The target is a polymorphic toxin type 50 domain-containing protein from Streptococcus, and the sequence here may be just one domain of it.

Target sequence: MRYNKSKDYAILKDAIYTQKKFNDGTWLDAVNPQKQARHMESTVKEGKSYFYDWVDTEQLYNQYKQTSAFRRNHGKNTYNYEQIDLPKGLDLGKDVYTGNSINAITIHYGKTGSHLIPTYAKKLERDEE

The site is largely helical, with adjoining loops. The design facing it is a 92-residue minibinder.

Starting sequence: QESPEYQENQRLFRQYQRQLIKALASSGSGASAILDSLSPEAQEALVEFMRFFRAMSSGGRSSRESRRLLEKNEPRFQRLLVLLREAFAEQQ

Computed backbone of the complex, before any changes:
């Protein structure tokens, strides 16, 4: 049996960090509807990725928040973007850059609420054999 | 399309996860300090919990398997919550 203990630990550290930000009021634990509209099918700007309008983003937020690690890929202080892989076969929106259904979501936490960003992670294209 | 049984299993598992995270976040210390202060037994239990959580999240096609994993591990989750409550009482 082999598993990556350090990845599990990182996920838990990030979830605790997020919860402390909710507890002290730095982040509002709710979806910000104005920001979320920028990523919904009917209100997104032309040429950008989106969630289908029928997707309940508040339910999605509550289901997936604090279940994964923060994204670590461009800023050294980017501790407010959580990227979560979606289960295979779950079609919640379109990635316009690839033309494929999205395979992940990114939650952007903030003081006036969070919003979910439709995400396509290339690493998820392979089946993780 | 997720079945109603799978959705209910995910809801119950999320309830345990939220209780754990809230318990860990209730101290004034940073996340690393909290985790490093736990006994080796509590640390191993946390790692096992997170591993099972990811397995349940990524294996969402089988409601039967999700239910079995939740039922098999519920005593570990309850014991983990007890360990965390004790650890927080000692930090007071």
């Amino acid at each position: 049996m082999r598993y990556n203990k350090s990845k599990d630990y990182a996920i838990l550290k990030d979830a605790i960090y997020t919860q402390k930000k909710f507890n002290d009021g730095t982040w509002l634990d709710a979806v910000n509807p104005q920001k979320q509209a920028r990523h919904m099918e009917s209100t997104v700007k032309e040429g950008k990725s989106y969630f289908y309008d029928w997707v309940d983003t508040e339910q999605l937020y509550n289901q997936y928040k604090q279940t994964s690690a923060f994204r670590r890929n461009h800023g050294k202080n980017t501790y407010n973007y959580e990227q979560i892989d979606l289960p295979k076969g779950l079609d919640l929106g379109k990635d316009v850059y690839t033309g494929n259904s999205i395979n992940a979501i990114t939650i952007h936490y903030g003081k006036t609420g969070s919003h979910l960003i439709p995400t396509y992670a290339k690493k998820l294209e392979r089946d993780e054999e | 399309q997720e079945s109603p049984e799978y959705q209910e299993n995910q809801r119950l598992f999320r309830q345990y996860q939220r209780q754990l995270i809230k318990a860990l976040a209730s101290s004034g210390s940073g996340a690393s300090a909290i985790l490093d202060s736990l006994s080796p037994e509590a640390q191993e239990a946390l790692v096992e919990f997170m591993r099972f959580f990811r397995a349940m999240s990524s294996g969402g096609r089988s409601s039967r398997e999700s239910r079995r994993l939740l039922e098999k591990n519920e005593p570990r989750f309850q014991r983990l919550l007890v360990l965390l409550r004790e650890a927080f009482a000692e930090q007071q």

On the target, the site takes in the N-terminus, a helical stretch from Lys5 to Asn23, and a neighbouring segment from Asn62 to Thr67. All structures and binding outcomes here are computed, not measured. Each candidate makes one replacement in the reference, the best design so far, which at first is the starting design.

Met50, in the binder's third helix, lies against the target's Asp8, Ile11 and Leu12. Does tyrosine in place of Met50 make the binder stick better?

No, predicted binding stays roughly where it was, and methionine is kept. Tyrosine still touches Asp8 and Leu12 but loses Ile11. Another large, mostly nonpolar side chain can apparently do much the same job.

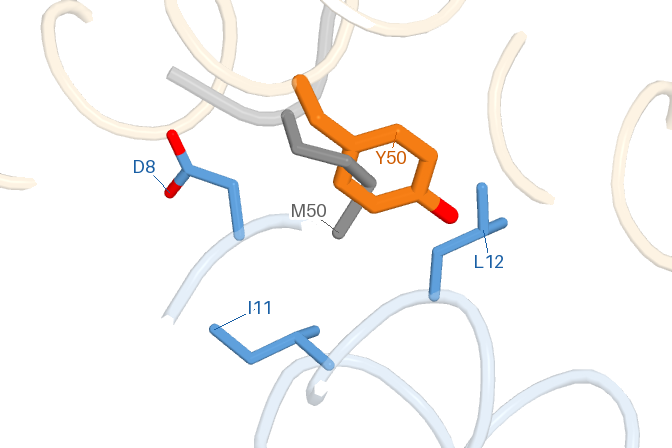
Tyrosine (orange) in place of Met50 (gray), with the target's Asp8, Ile11 and Leu12 in blue. Here and below, any dashes link polar atoms that lie close in one sampled model; the discussion ignores those that don't recur across predictions.

Ile21, in the binder's first helix, rests on the target's Ala15 and Gln19. Should alanine in place of Ile21 be avoided?

Yes, predicted binding drops sharply. The complex cannot be modelled with confidence, so there are no new contacts to read. A lone methyl group probably leaves empty much of the space that isoleucine fills.

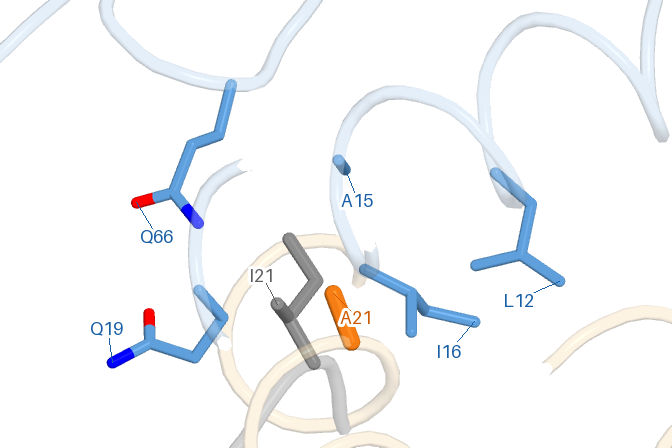
Alanine in place of Ile21, with target residues including Ala15, Ile16 and Gln19.

The binder's Gln7, early in the first helix, makes no consistent contact with the target. How does the candidate with asparagine in place of Gln7 fare against the reference?

It is predicted to fare better and becomes the new reference. The shorter amide has no consistent contact either, so the interface does not explain the gain.

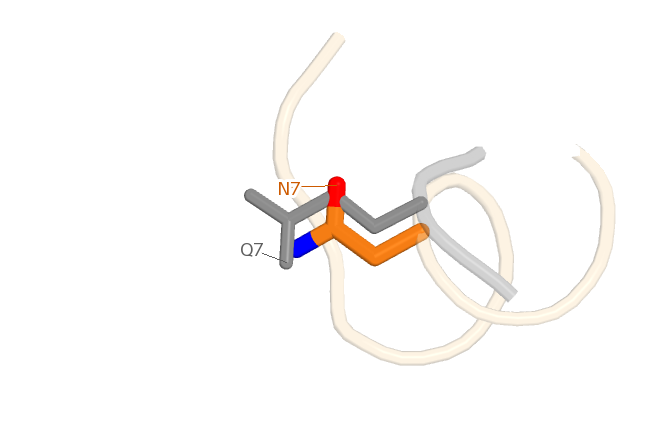
Asparagine in place of Gln7, with no target residue near enough to draw.

Return to the binder's Ile21 and its target partners, Ala15 and Gln19. With valine in place of Ile21, does the candidate bind less well than the reference?

Yes, it is predicted to bind less well. Valine touches the same residues and is also branched and nonpolar, but with one carbon fewer it probably fits less snugly.

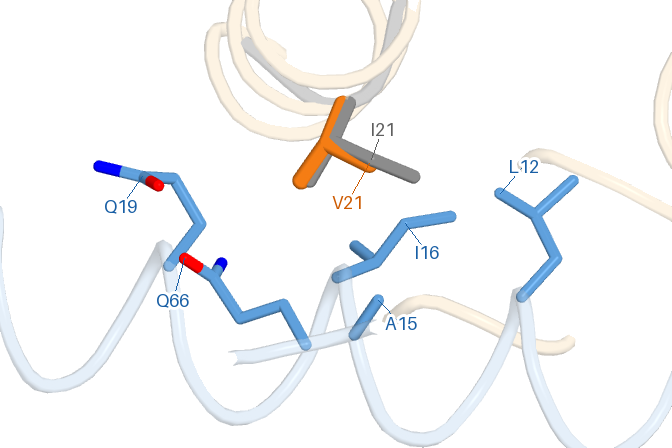
Valine in place of Ile21, with target residues including Ala15, Ile16 and Gln19.

Leu46, in the binder's third helix, meets the target's Leu12. Does lysine in place of Leu46 tighten the binder's hold?

No, predicted binding is far worse, and no reliable bound arrangement emerges. The likely cost is a charge, which prefers water, placed in a hydrophobic contact between leucines.

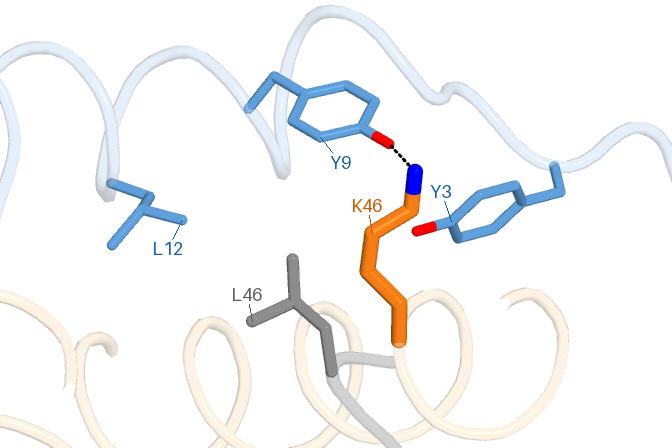
Lysine in place of Leu46, with the target's Tyr3, Tyr9 and Leu12.

At that same contact with the target's Leu12, should phenylalanine in place of the binder's Leu46 be avoided?

Yes, computed binding falls steeply. The ring reaches the target's Tyr3 as well as Leu12, but the binder shifts. Its Ala25 and Ser27 lose their backbone hydrogen bonds to the target's Lys20, and its Leu35 leaves the target's Tyr9. This position seems to need the right shape as well as nonpolar chemistry.

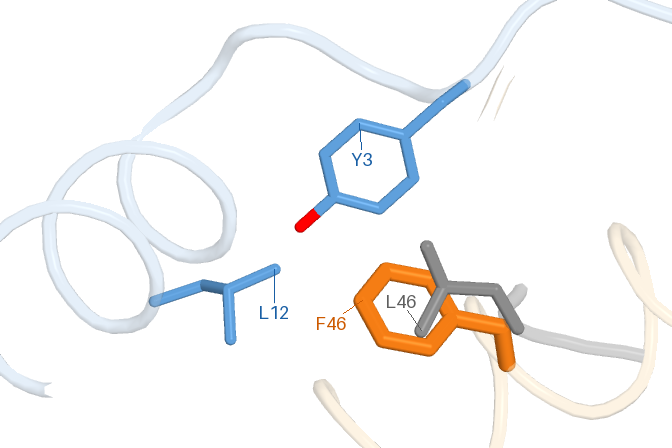
Phenylalanine in place of Leu46, with the target's Tyr3 and Leu12.

Next along the binder, Val47 touches the target's Tyr3 in the current reference. How does aspartate in place of Val47 fare?

It fares better in the prediction and is carried forward with Asn7. Asp47 forms a salt bridge with the target's Lys5 and a hydrogen bond to its Tyr9, which the binder's Met50 now also touches. A carboxylate can pair with an amine and a hydroxyl as valine cannot, which probably accounts for the gain.

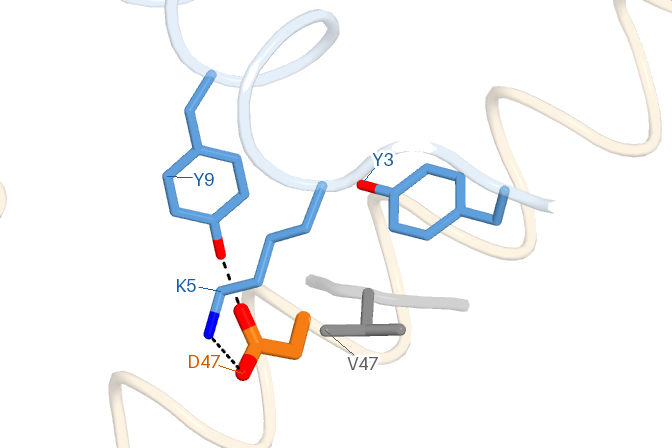
Aspartate in place of Val47, with the target's Tyr3, Lys5 and Tyr9.

Lys22, in the binder's first helix, leans on the target's Gln19. Does arginine in place of Lys22 weaken binding?

No, the candidate is expected to bind about as well, and the reference stands. Arginine also lies against Gln19, suggesting that either long, positive side chain serves.

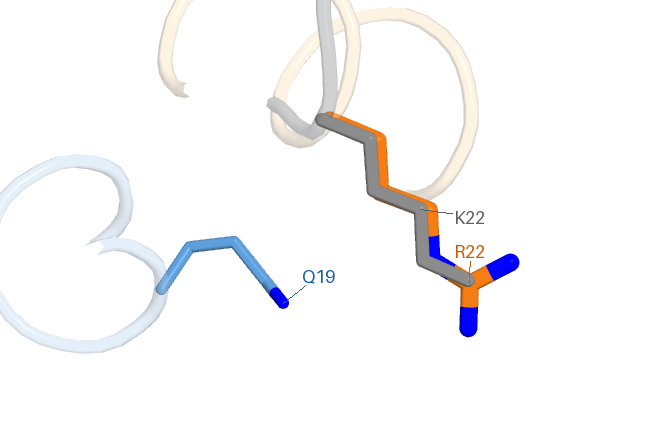
Arginine in place of Lys22, with the target's Gln19.

In the same helix, the binder's Arg14 touches the target's Gln63 and hydrogen bonds to its backbone. Does tyrosine in place of Arg14 improve binding?

No, it makes predicted binding worse. The ring rests against the target's Gln63 and Thr67, but the hydrogen bond is gone. Arginine's flexible chain probably brings a donor to the backbone in a way the rigid ring cannot.

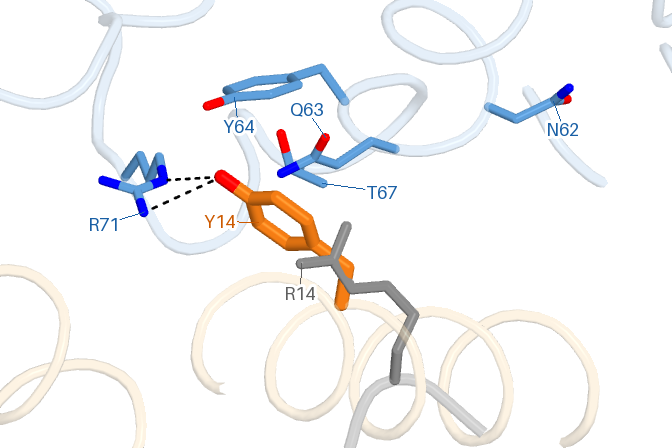
Tyrosine in place of Arg14, with target residues including Gln63, Tyr64 and Thr67.

Near the end of the binder's first helix, Ala25 sits against the target's Gln19, and its backbone hydrogen bonds to the target's Lys20. Should valine in place of Ala25 be avoided?

Yes, modelled binding drops a long way. Valine touches the target's Ile16, Gln19 and Lys20, and further contacts appear elsewhere, yet binder positions 25 and 27 lose their backbone hydrogen bonds to Lys20. The added bulk seems to disrupt a close approach that matters more than the extra packing.

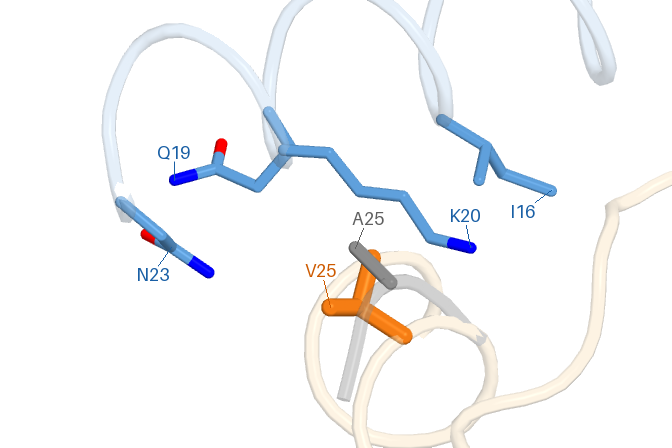
Valine in place of Ala25, with the target's Ile16, Gln19, Lys20 and Asn23.

The reference still has Ile21 against the target's Ala15 and Gln19. How does serine in place of Ile21 compare?

It is predicted to fare far worse. Serine touches the target's Ala15 and Ile16 but not Gln19, and the hydrogen bond to the target's Gln63 backbone passes from the binder's Arg14 to its Arg18. Together with alanine and valine, this suggests that position 21 needs nonpolar bulk: trimming it hurts, and removing most of it hurts much more.

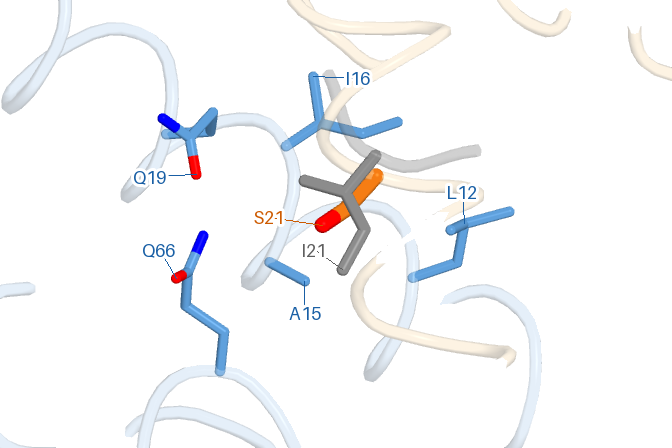
Serine in place of Ile21, with target residues including Ala15, Ile16 and Gln19.

Ser27, in the loop after the binder's first helix, hydrogen bonds through its backbone to the target's Lys20. Does the candidate with tryptophan in place of Ser27 bind less well?

Yes, much less well in the prediction. Tryptophan finds no lasting partner. The binder's Gly28 picks up a backbone bond to Lys20, but its Ala25 and Ser29 lose theirs. The large ring probably reshapes the loop, so even a backbone contact can depend on the side chain.

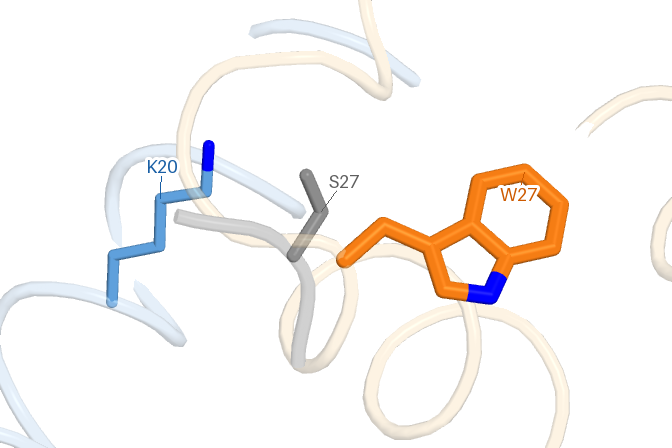
Tryptophan in place of Ser27, with the target's Lys20.

The binder's Met50 now nestles among the target's Tyr3, Asp8, Tyr9 and Leu12. Does glutamate in place of Met50 make the binder stick better?

No, computed binding is much weaker. Glutamate only grazes Leu12, and the binder loses both the Asp47 salt bridge and the Arg14 hydrogen bond to the target's Gln63. Unlike tyrosine, glutamate brings a negative charge, which likely suits neither the hydrophobic patch nor nearby Asp8.

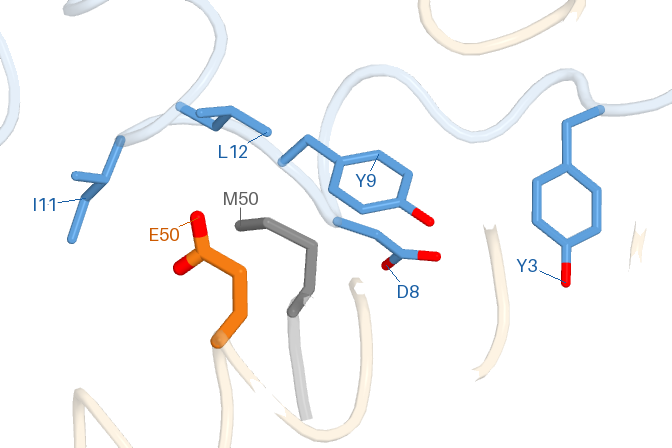
Glutamate in place of Met50, with the target's Tyr3, Asp8, Tyr9, Ile11 and Leu12.

Gln43, in the binder's third helix, hydrogen bonds to the target's Tyr9. Should glutamate in place of Gln43 be avoided?

Not necessarily; it is predicted to be neutral, and glutamine stays. Glutamate trades that bond for a salt bridge with the target's Lys5. The binder's Asp47 gains contacts, but its Met50 loses the target's Tyr9 and Leu12, so gains and losses may cancel.

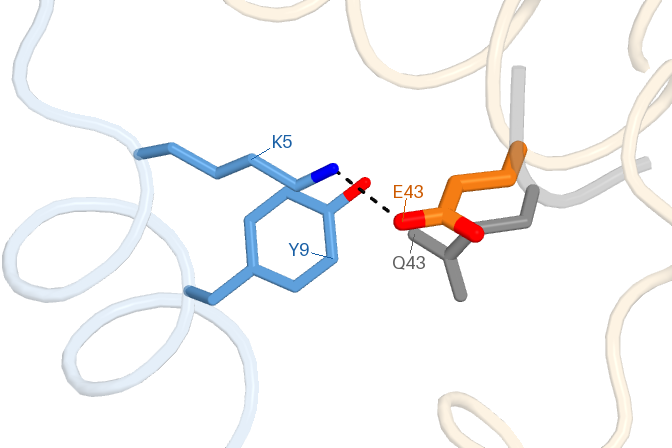
Glutamate in place of Gln43, with the target's Lys5 and Tyr9.

The binder has its own Leu12, in the first helix, with no persistent target contact. How does isoleucine in place of this Leu12 fare?

It fares better in the model and joins Asn7 and Asp47 in the reference. Isoleucine makes no persistent contact either, but the binder's Leu35 gains contact with the target's Leu12, and the binder's Ser58 hydrogen bonds to the backbone of the target's Met1. The effect is presumably indirect, perhaps through how the helices settle together.

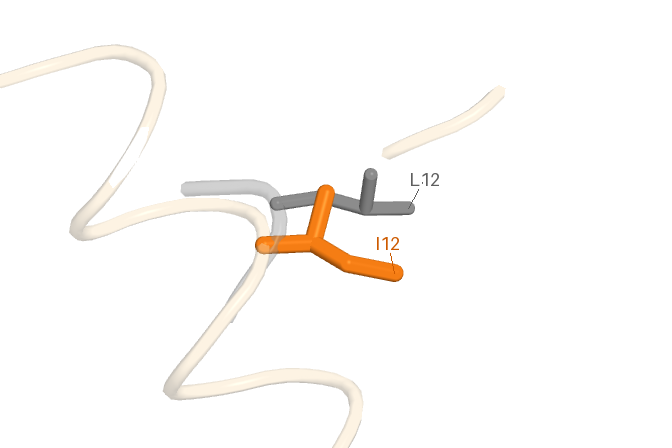
Isoleucine in place of the binder's Leu12, with no target residue near enough to draw.

Glu2, in the binder's opening loop, has no regular partner on the target. Does proline in place of Glu2 weaken binding?

Yes, the candidate is expected to bind less well. Proline has no regular partner either. The binder's Arg18 gains a hydrogen bond to the target's Asn62 backbone, while the binder's Leu35 loses the target's Leu12. These distant changes give no clear explanation.

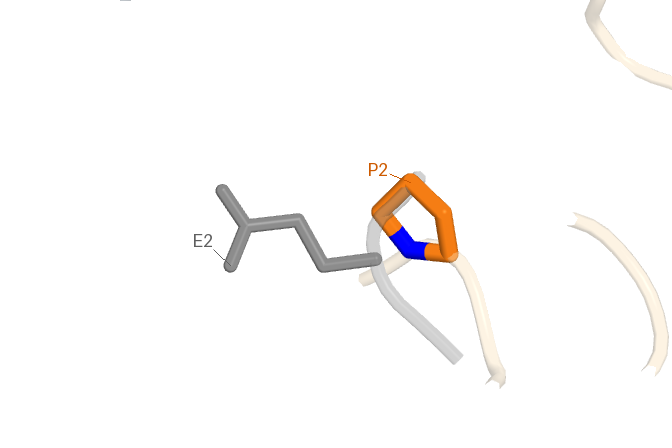
Proline in place of Glu2, with the old binder laid onto the new pose and no target residue near enough to draw.

Leu35, in the binder's second helix, fits against the target's Tyr9, Leu12 and Lys13. Does phenylalanine in place of Leu35 improve the hold?

No, it makes predicted binding far worse. The ring keeps Tyr9 and Leu12 and exchanges Lys13 for Ile16. Meanwhile, the binder's Leu24 loses the target's Leu12, and the binder's Met50 loses the target's Tyr3 and Tyr9. The larger side chain appears to crowd an already fitted surface.

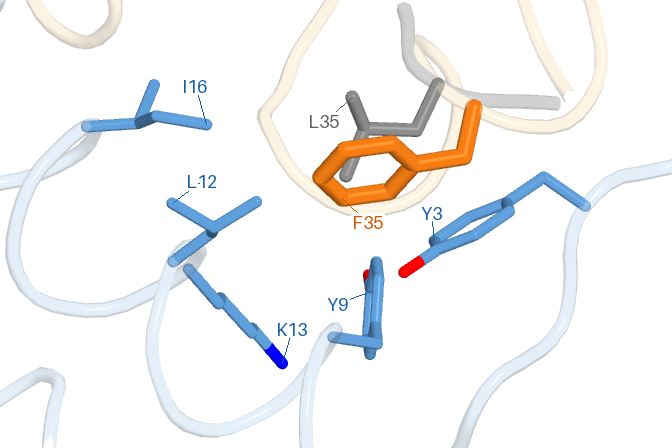
Phenylalanine in place of Leu35, with the target's Tyr3, Tyr9, Leu12, Lys13 and Ile16.

Arg51, in the binder's third helix, lies against the target's Tyr3. Should alanine in place of Arg51 be avoided?

Yes, predicted binding drops. Alanine does not keep that contact, the binder's Arg54 comes away from the target's Met1 and Arg2, and the binder's Ser58 loses its bond to Met1. The long arginine may help hold the target's N-terminus within their reach.

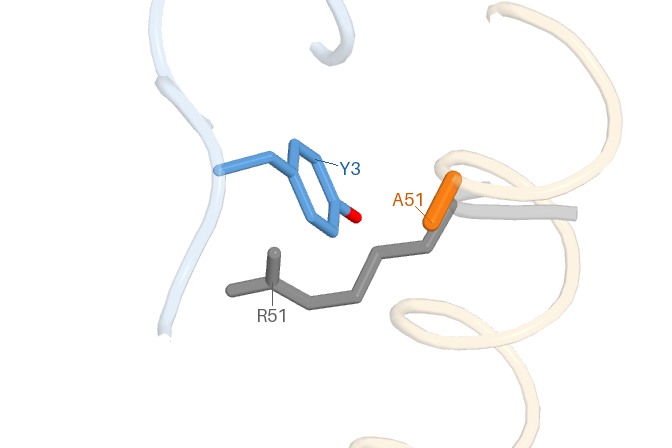
Alanine in place of Arg51, with the target's Tyr3.

The best design overall carries asparagine in place of Gln7, isoleucine in place of Leu12 and aspartate in place of Val47. It is predicted to bind far better than the starting design, and its interface is modelled with confidence.

Final sequence: QESPEYNENQRIFRQYQRQLIKALASSGSGASAILDSLSPEAQEALDEFMRFFRAMSSGGRSSRESRRLLEKNEPRFQRLLVLLREAFAEQQ

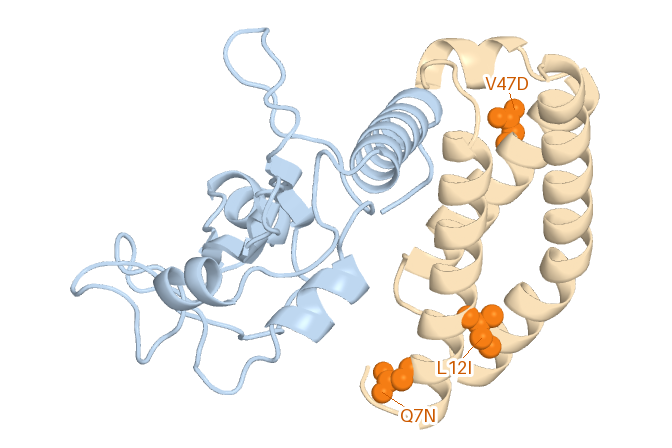
The whole final complex, with the target pale blue, the binder pale orange and the side chains that differ from the start as orange spheres.

Against this target, the predictions favor a closely fitted nonpolar surface over the helix bearing Tyr9, Leu12, Ala15 and Ile16. On the binder, that means isoleucine at 21, leucine at 35 and 46, and a large uncharged residue, methionine or tyrosine, at 50. They disfavor shrinking 21, enlarging 35 or 46 to phenylalanine, and putting lysine at 46 or glutamate at 50.

Around that core, they favor aspartate at 47 for the target's Lys5 and Tyr9, arginine at 14 for the target's backbone near Gln63, and arginine at 51 for its Tyr3. Lysine or arginine serves at 22, and glutamine or glutamate at 43. Away from the interface, Asn7 and Ile12 are favored and Pro2 is not, for less certain reasons. Finally, the predictions favor keeping the binder's Ala25 and Ser27 small, since bulkier residues there cost backbone hydrogen bonds to the target's Lys20.